A histidine sits midway along a strand of the target, a DUF5335 family protein from Kribbella sp., and an 88-residue minibinder lays one of its own strands alongside. Every structure and outcome here comes from computed interfaces, not measurement.

Target: MITTTTITEIEPDDWQAELDRLTWQHEGDYVTIEVVGASLGDQVEVDRLPFAYVTYDHKADTALIVVGGTTARLPVALRHLITRPVKVVIDQEADSLLITDSDDTTTVVRFYRGE

Starting binder: SNDPDVDVDVRKLAGVDVDVDVDVEKLSETRLDVTIVVTSPDGSQRVELILDYNIDYVETTIDEDGNPVVTVTVPLLGAEIEVTITVR

Here is the predicted structure of the unmutated complex.
Amino acid sequence: MITTTTITEIEPDDWQAELDRLTWQHEGDYVTIEVVGASLGDQVEVDRLPFAYVTYDHKADTALIVVGGTTARLPVALRHLITRPVKVVIDQEADSLLITDSDDTTTVVRFYRGE
Amino acid sequence: SNDPDVDVDVRKLAGVDVDVDVDVEKLSETRLDVTIVVTSPDGSQRVELILDYNIDYVETTIDEDGNPVVTVTVPLLGAEIEVTITVR
């Protein structure tokens, strides 16, 4: 890892491993999820919910983002599935993950430190 | 899947013309399990949102017959989705 600002496009063979590492890196964080499409602009889907995990299933060719509460006091859960992603980017300066599908729709996950 | 103890109305207020499927189950006199599934037009993206409400602790309005009404509005996959639940 370079110690400066870095935008890294992850090779497809590494998606599962790198997303698993991102999950561990952001344990305890909160996330914002935005969906950006060429004709849609920028739409906020999730505003600062607890991060659970992100993963890639190579057999299904599907990326999965899971957020929400696991306690009785926060009974909201959201699962976001992206079939046939074509690009996965980690932006370390923005502390974000970008997943683009074949229709050029990009899902942007921004991480926020919890306390 | 259709619970006779609730009436559900779904409205797409704005944004992308997504496919919306909503299931609401009344688990008890005070608990609602709301599942909202939104699928992009090409089927490549799917979002599943699960909300577990306690009717006593959420803001409600009252309809003409005295039934509690819960309204939730969520932005999913570039669309604004309004779900209105009447609890009988």
């Amino acid at each position: 890892m370079i110690t400066t600002t870095t935008i890294t496009e992850i090779e497809p063979d590494d998606w599962q491993a790198e997303l698993d590492r991102l999950t561990w890196q952001h344990e305890g964080d909160y996330v914002t999820i935005e969906v950006v499409g060429a004709s849609l602009g920028d739409q906020v889907e999730v505003d600062r919910l607890p991060f659970a995990y992100v993963t890639y299933d190579h057999k299904a060719d599907t990326a999965l983002i899971v957020v929400g509460g696991t306690t009785a006091r926060l009974p909201v859960a959201l699962r976001h599935l992206i079939t046939r992603p074509v690009k996965v980017v980690i932006d370390q300066e923005a502390d974000s993950l970008l997943i683009t599908d074949s229709d050029d729709t990009t899902t942007v996950v921004r991480f926020y430190r919890g306390e | 899947s259709n619970d006779p103890d609730v009436d559900v109305d779904v409205r797409k207020l704005a944004g992308v013309d997504v496919d919306v499927d909503v299931d609401v189950e009344k688990l008890s006199e005070t608990r609602l399990d709301v599942t909202i599934v939104v699928t992009s037009p090409d089927g490549s993206q799917r979002v599943e949102l699960i909300l577990d409400y306690n009717i006593d602790y959420v803001e409600t309005t009252i309809d003409e017959d005295g039934n509690p009404v819960v309204t939730v509005t969520v932005p999913l996959l570039g669309a604004e989705i309004e779900v209105t639940i009447t609890v009988r």

Swaps are always in the binder. Each variant is built from and compared with the working design, the best so far, and is discarded unless noted.

Q: If we make E48V and L77M, do we lose affinity?

A: Yes, predicted affinity falls sharply, with no reliable docked structure. Binder E48 pairs backbones and forms a salt bridge with target R79, while loop residue L77 only grazes the target. Valine cannot form that bridge, a possible cause.

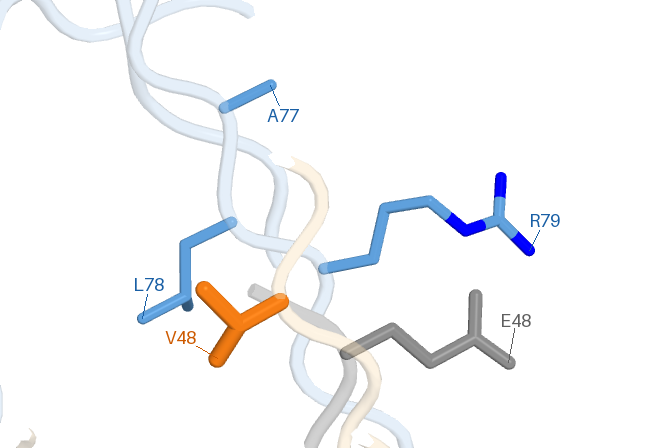
E48V overlaid on the earlier pose near target A77, L78 and R79, with the old side chain gray, the new orange and the target blue. Here and below, any dashes link polar atoms that lie close in one sampled model; the text counts only contacts that most of the models share.

Q: Is it true that the S44E, L51E variant binds more poorly?

A: Yes, far more poorly in the prediction, which finds no trustworthy pose. Binder S44 hydrogen-bonds to target D101, and L51 rests against target V76. The glutamates would put negative charge beside an acid and a hydrophobic group, both plausibly unfavorable.

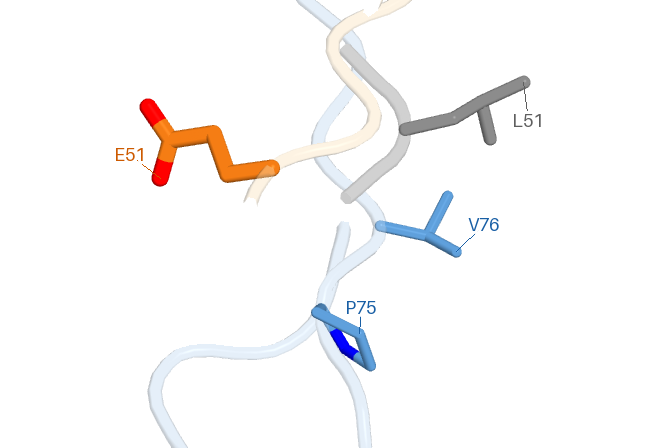
L51E overlaid on the earlier pose near target P75 and V76.

Q: Can G43D with Q45M be regarded as beneficial?

A: No, the pair is predicted to be very detrimental, leaving the placement uncertain. Binder G43 merely brushes target T83, but Q45 hydrogen-bonds to target H80 and D101. Methionine lacks that amide, and aspartate may restrict the glycine's loop.

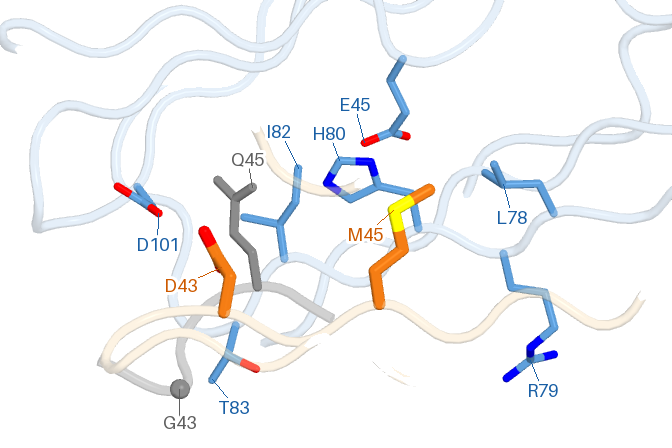
Q45M and G43D overlaid on the earlier pose near target H80, I82, T83 and D101.

Q: Does the S44F, E48V variant bind better or worse?

A: Much worse, by prediction, with no dependable pose. Phenylalanine cannot reproduce the serine's hydrogen bond to target D101, and valine removes the charge facing target R79. Either loss could matter.

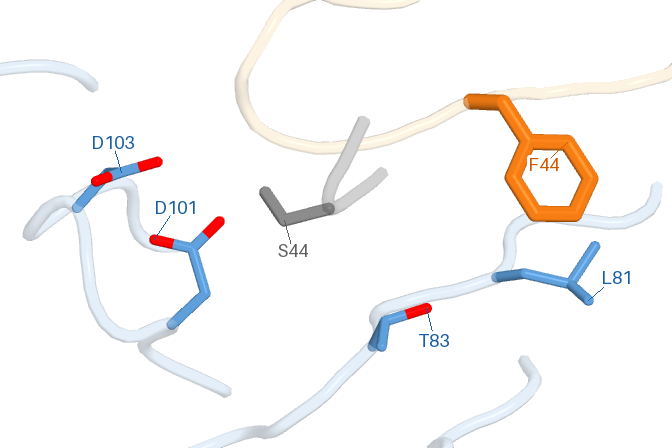
S44F overlaid on the earlier pose near target T83, D101 and D103.

Q: Do V47T and D52P cost us affinity?

A: No, we gain predicted affinity, and this becomes the working design. On the binder's pairing strand, V47 packs against target E45, L78 and H80. Threonine, similar in shape, keeps the L78 contact and hydrogen-bonds to the other two, so it seems to suit this partly polar spot.

Binder P52 gives up the aspartate's backbone bond to target P75 but nestles against both P75 and V76. Binder Q45 also gains a hydrogen bond to target T107. The credit cannot be divided between the swaps.

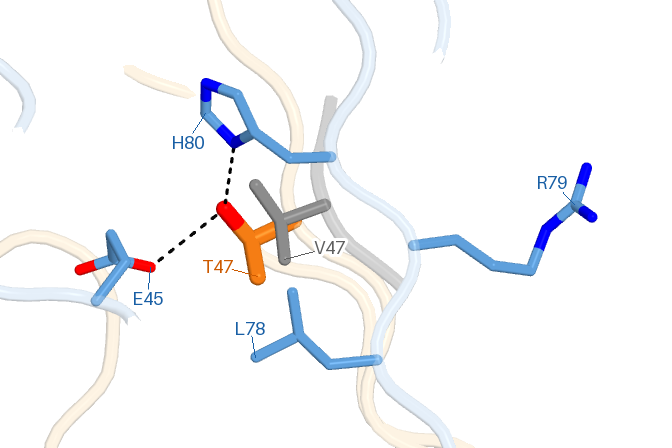
V47T beside target E45, L78, R79 and H80.

Q: A colleague thinks E48D with L77Y weakens binding. Is that so?

A: Yes, modelled binding is weaker. Binder D48 keeps both the backbone pairing and the salt bridge with target R79. In the working design, binder L77 touches target E45 and bonds to it through the backbone, whereas tyrosine leans on target H80 instead. Losing those E45 contacts may contribute.

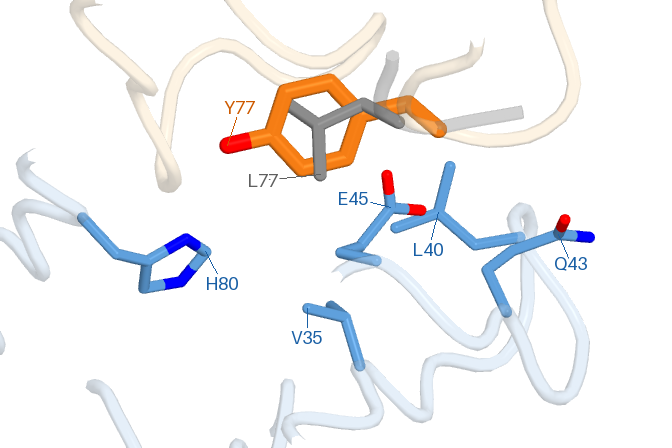
L77Y beside target V35, Q43, E45 and H80.

Q: Do S44N and T47V help the binder engage the target?

A: No, they are predicted to do considerable harm. Binder V47 loses the threonine's hydrogen bonds to target E45 and H80 and makes only glancing contact. Binder N44 bonds to target D103 but lacks the serine's links to T83 and D101. The missing hydroxyl at 47 may loosen this whole stretch.

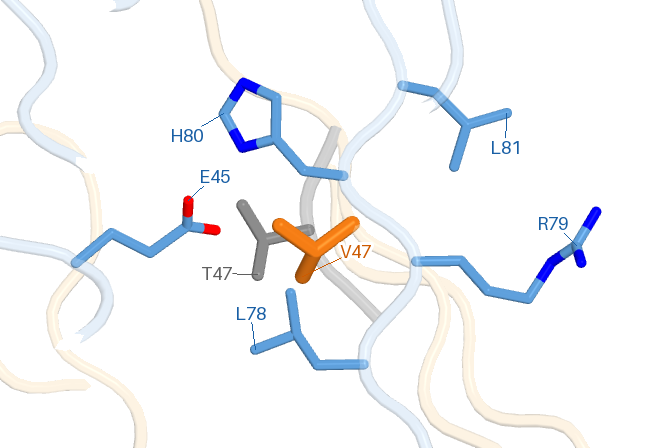
T47V beside target E45, L78, H80 and L81.

Q: I am considering the V16A, L77D variant. Is it better or worse?

A: Worse; predicted binding drops steeply, and no convincing complex emerges. Alanine shortens a binder loop side chain that rests on target L40. Aspartate replaces the leucine next to target E45, where like charges would probably repel.

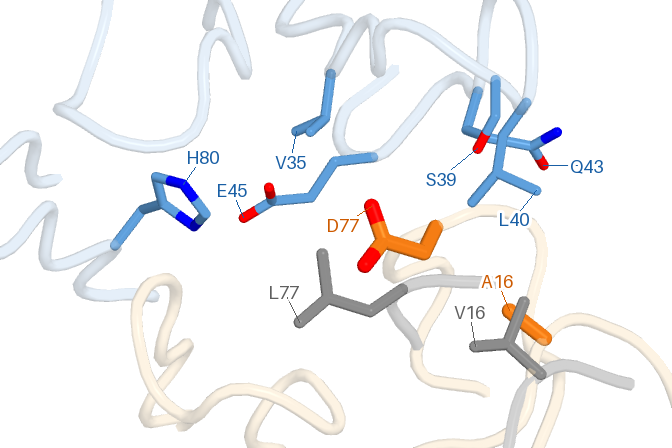
L77D and V16A near target V35, L40 and E45.

Q: If we make S44Y and G78Y, does affinity fall?

A: Yes, heavily in the model, and the docking is unresolved. Binder S44 sits against target T83 and D101, while G78 skims target Q43 and E45. Aromatic rings may crowd these small loop positions.

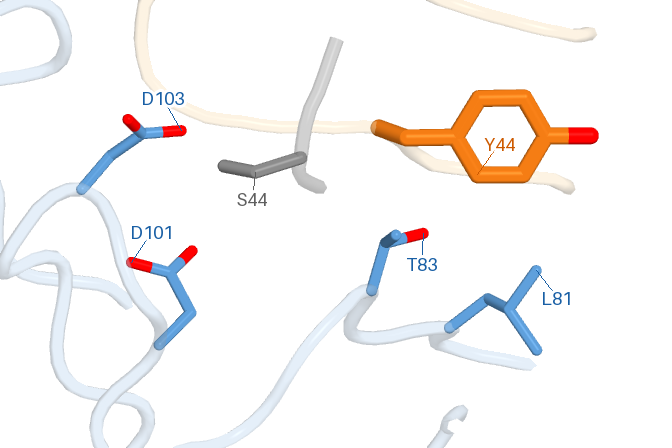
S44Y overlaid on the earlier pose near target L81, T83, D101 and D103.

Q: Is it true that D42K with L51M gives a poorer binder?

A: Yes, a far poorer one by prediction, without a credible pose. Binder D42 lies near target D103, so lysine might be expected to relieve repulsion, and methionine keeps a hydrophobic group facing target V76. The contacts do not explain this result.

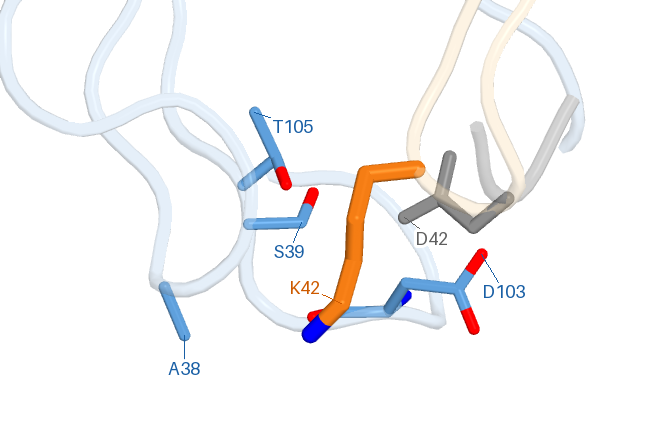
D42K overlaid on the earlier pose near target S39, D103 and T105.

Q: Can T35R with R46Q be considered beneficial?

A: No, it is predicted to be detrimental. Binder position 35 has no stable target contact either way. Q46 keeps the arginine's backbone pairing with target L81, but loses its packing there and its backbone bond to target H80. The long arginine may help seat the strand.

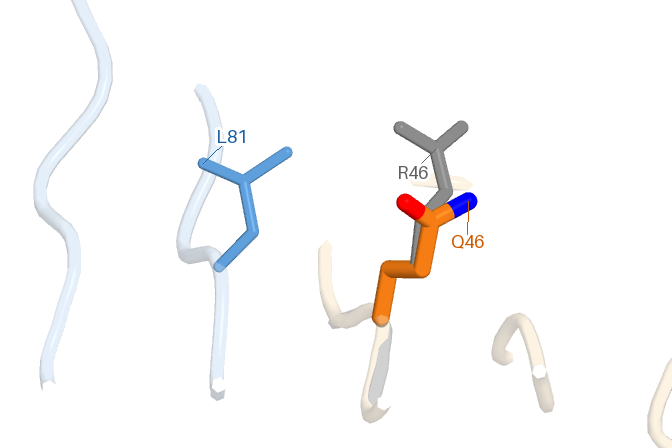
R46Q beside target L81.

Q: Does the S40A, E48I variant bind better or worse?

A: Far worse, computationally, with no settled binding mode. Alanine trims a binder loop residue touching target L40. Isoleucine, like valine earlier, puts an uncharged, branched side chain opposite target R79, which may suit it poorly.

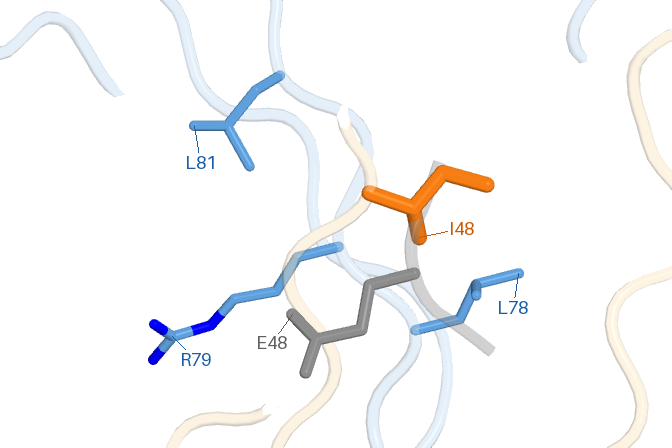
E48I beside target L78, R79 and L81.

Q: Do we lose affinity with P52D and L77R?

A: Yes, predicted affinity falls a long way. Binder D52 hardly reaches target P75, where proline lies against both P75 and V76. Binder R77 touches target V35 and gives up the leucine's contacts with E45, forming no salt bridge despite its charge. Both changes may loosen the fit.

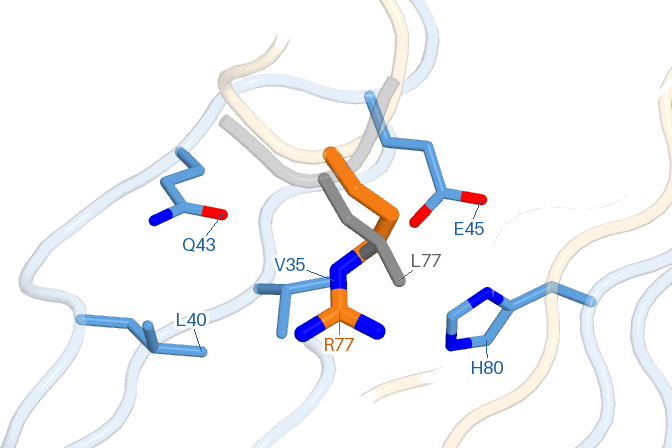
L77R beside target V35, Q43, E45 and H80.

Q: My colleague expects E48D with I50M to bind more poorly. Does it?

A: Yes, much more poorly in the model, and the binder shifts. Its D48 retains the salt bridge with target R79 but loses the backbone pairing. M50 loses the isoleucine's backbone bond and packing with target A77. Branched isoleucine favors strands and may help keep the pairing in place, which the salt bridge alone apparently cannot do.

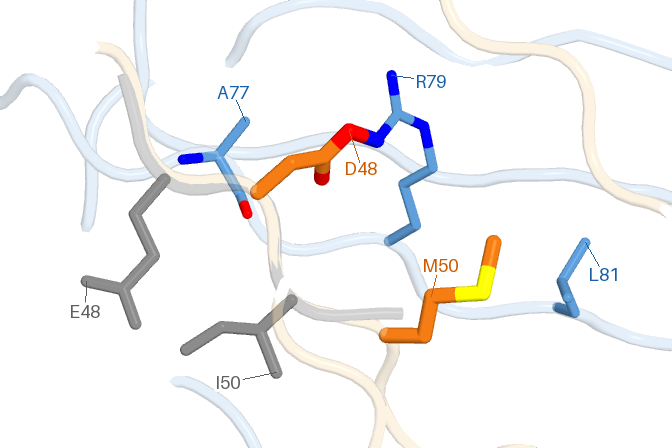
E48D and I50M near target A77, R79 and L81, with the old binder overlaid on the new pose.

Q: Are S44N and Y53I beneficial?

A: Yes, predicted binding improves, and this becomes the working design. Binder N44 keeps the backbone bond to target T83. It trades the serine's hydrogen bond to D101 for packing, and bonds to target R84, S102 and D103. An amide both donates and accepts, which seems apt for these polar loops.

Binder position 53 makes no lasting target contact, though it could act indirectly. S44N fared badly alongside T47V, so any benefit appears to depend on context.

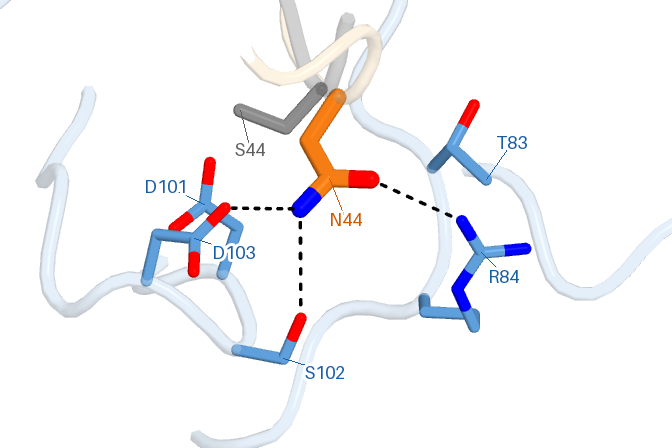
S44N beside target T83, R84, D101, S102 and D103.

Q: Is the Q45H, R46K variant a better or worse choice?

A: Worse; computed binding drops. Binder H45 keeps hydrogen bonds to target H80 and D101 and adds packing with I82, but loses the bond to T107. K46, like glutamine before it, loses the packing with target L81 and the backbone bond to H80. Positive charge alone seems not to replace arginine.

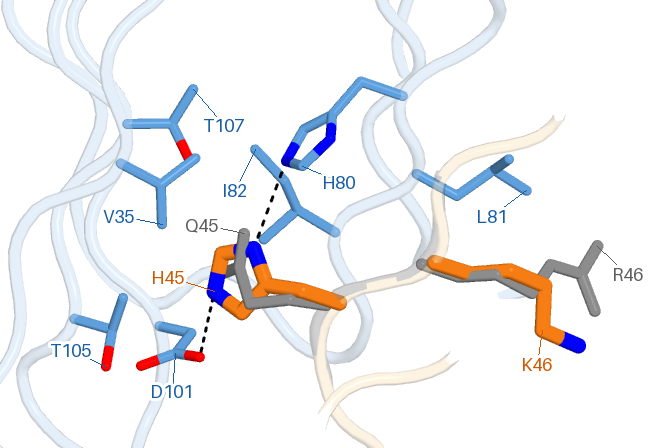
Q45H and R46K near target H80, L81, D101 and T107.

Q: If we make D42F and R46N, is affinity lost?

A: Yes, the predicted loss is large. Binder F42 removes a charge near target D101 and D103 and settles on target L40, while binder V16 and S40 lose contact with that leucine, perhaps displaced. N46 keeps only its backbone pairing with target L81, like the other replacements for arginine.

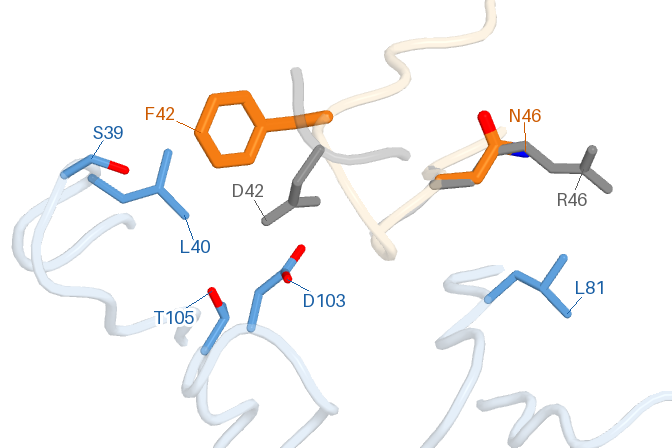
R46N and D42F near target L40, L81 and D103.

The best design overall carries S44N, V47T, D52P and Y53I. It has a confidently modelled interface and is predicted to bind far better than the start.

Final binder: SNDPDVDVDVRKLAGVDVDVDVDVEKLSETRLDVTIVVTSPDGNQRTELILPINIDYVETTIDEDGNPVVTVTVPLLGAEIEVTITVR

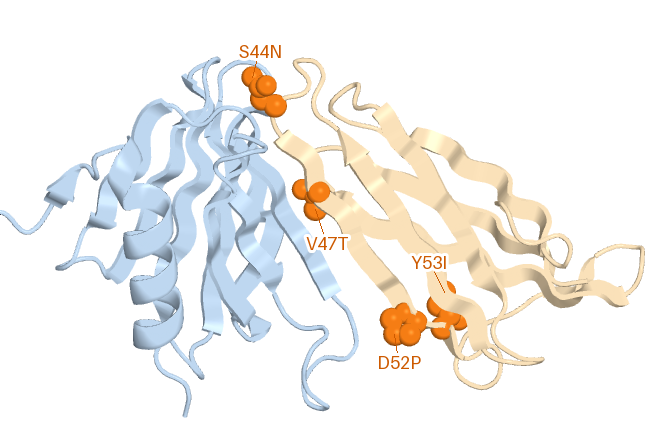
The final complex, with the target pale blue, the binder pale orange and side chains that differ from the start as orange spheres.

The predictions favor a binder that pairs backbones with target A77, R79, L81 and T83 through positions 50, 48, 46 and 44. Since swaps came in pairs, individual preferences are inferences.

Around target H80 and the nearby acids, the models favor compact hydrogen-bonding side chains: asparagine at 44, glutamine at 45 and threonine at 47. They also favor the long arginine at 46 and glutamate at 48, both lying against target L81, although the final model does not show the R79 salt bridge. Toward target P75 through L78, the binder offers nonpolar L49, I50, L51 and P52. Binder L77 covers target V35 and E45, while V16 and S40 meet target L40.

The predictions discourage aromatic or acidic residues at 44, branched hydrophobic residues at 48, shorter side chains at 46, charge at 77, and changes that disturb the backbone pairing.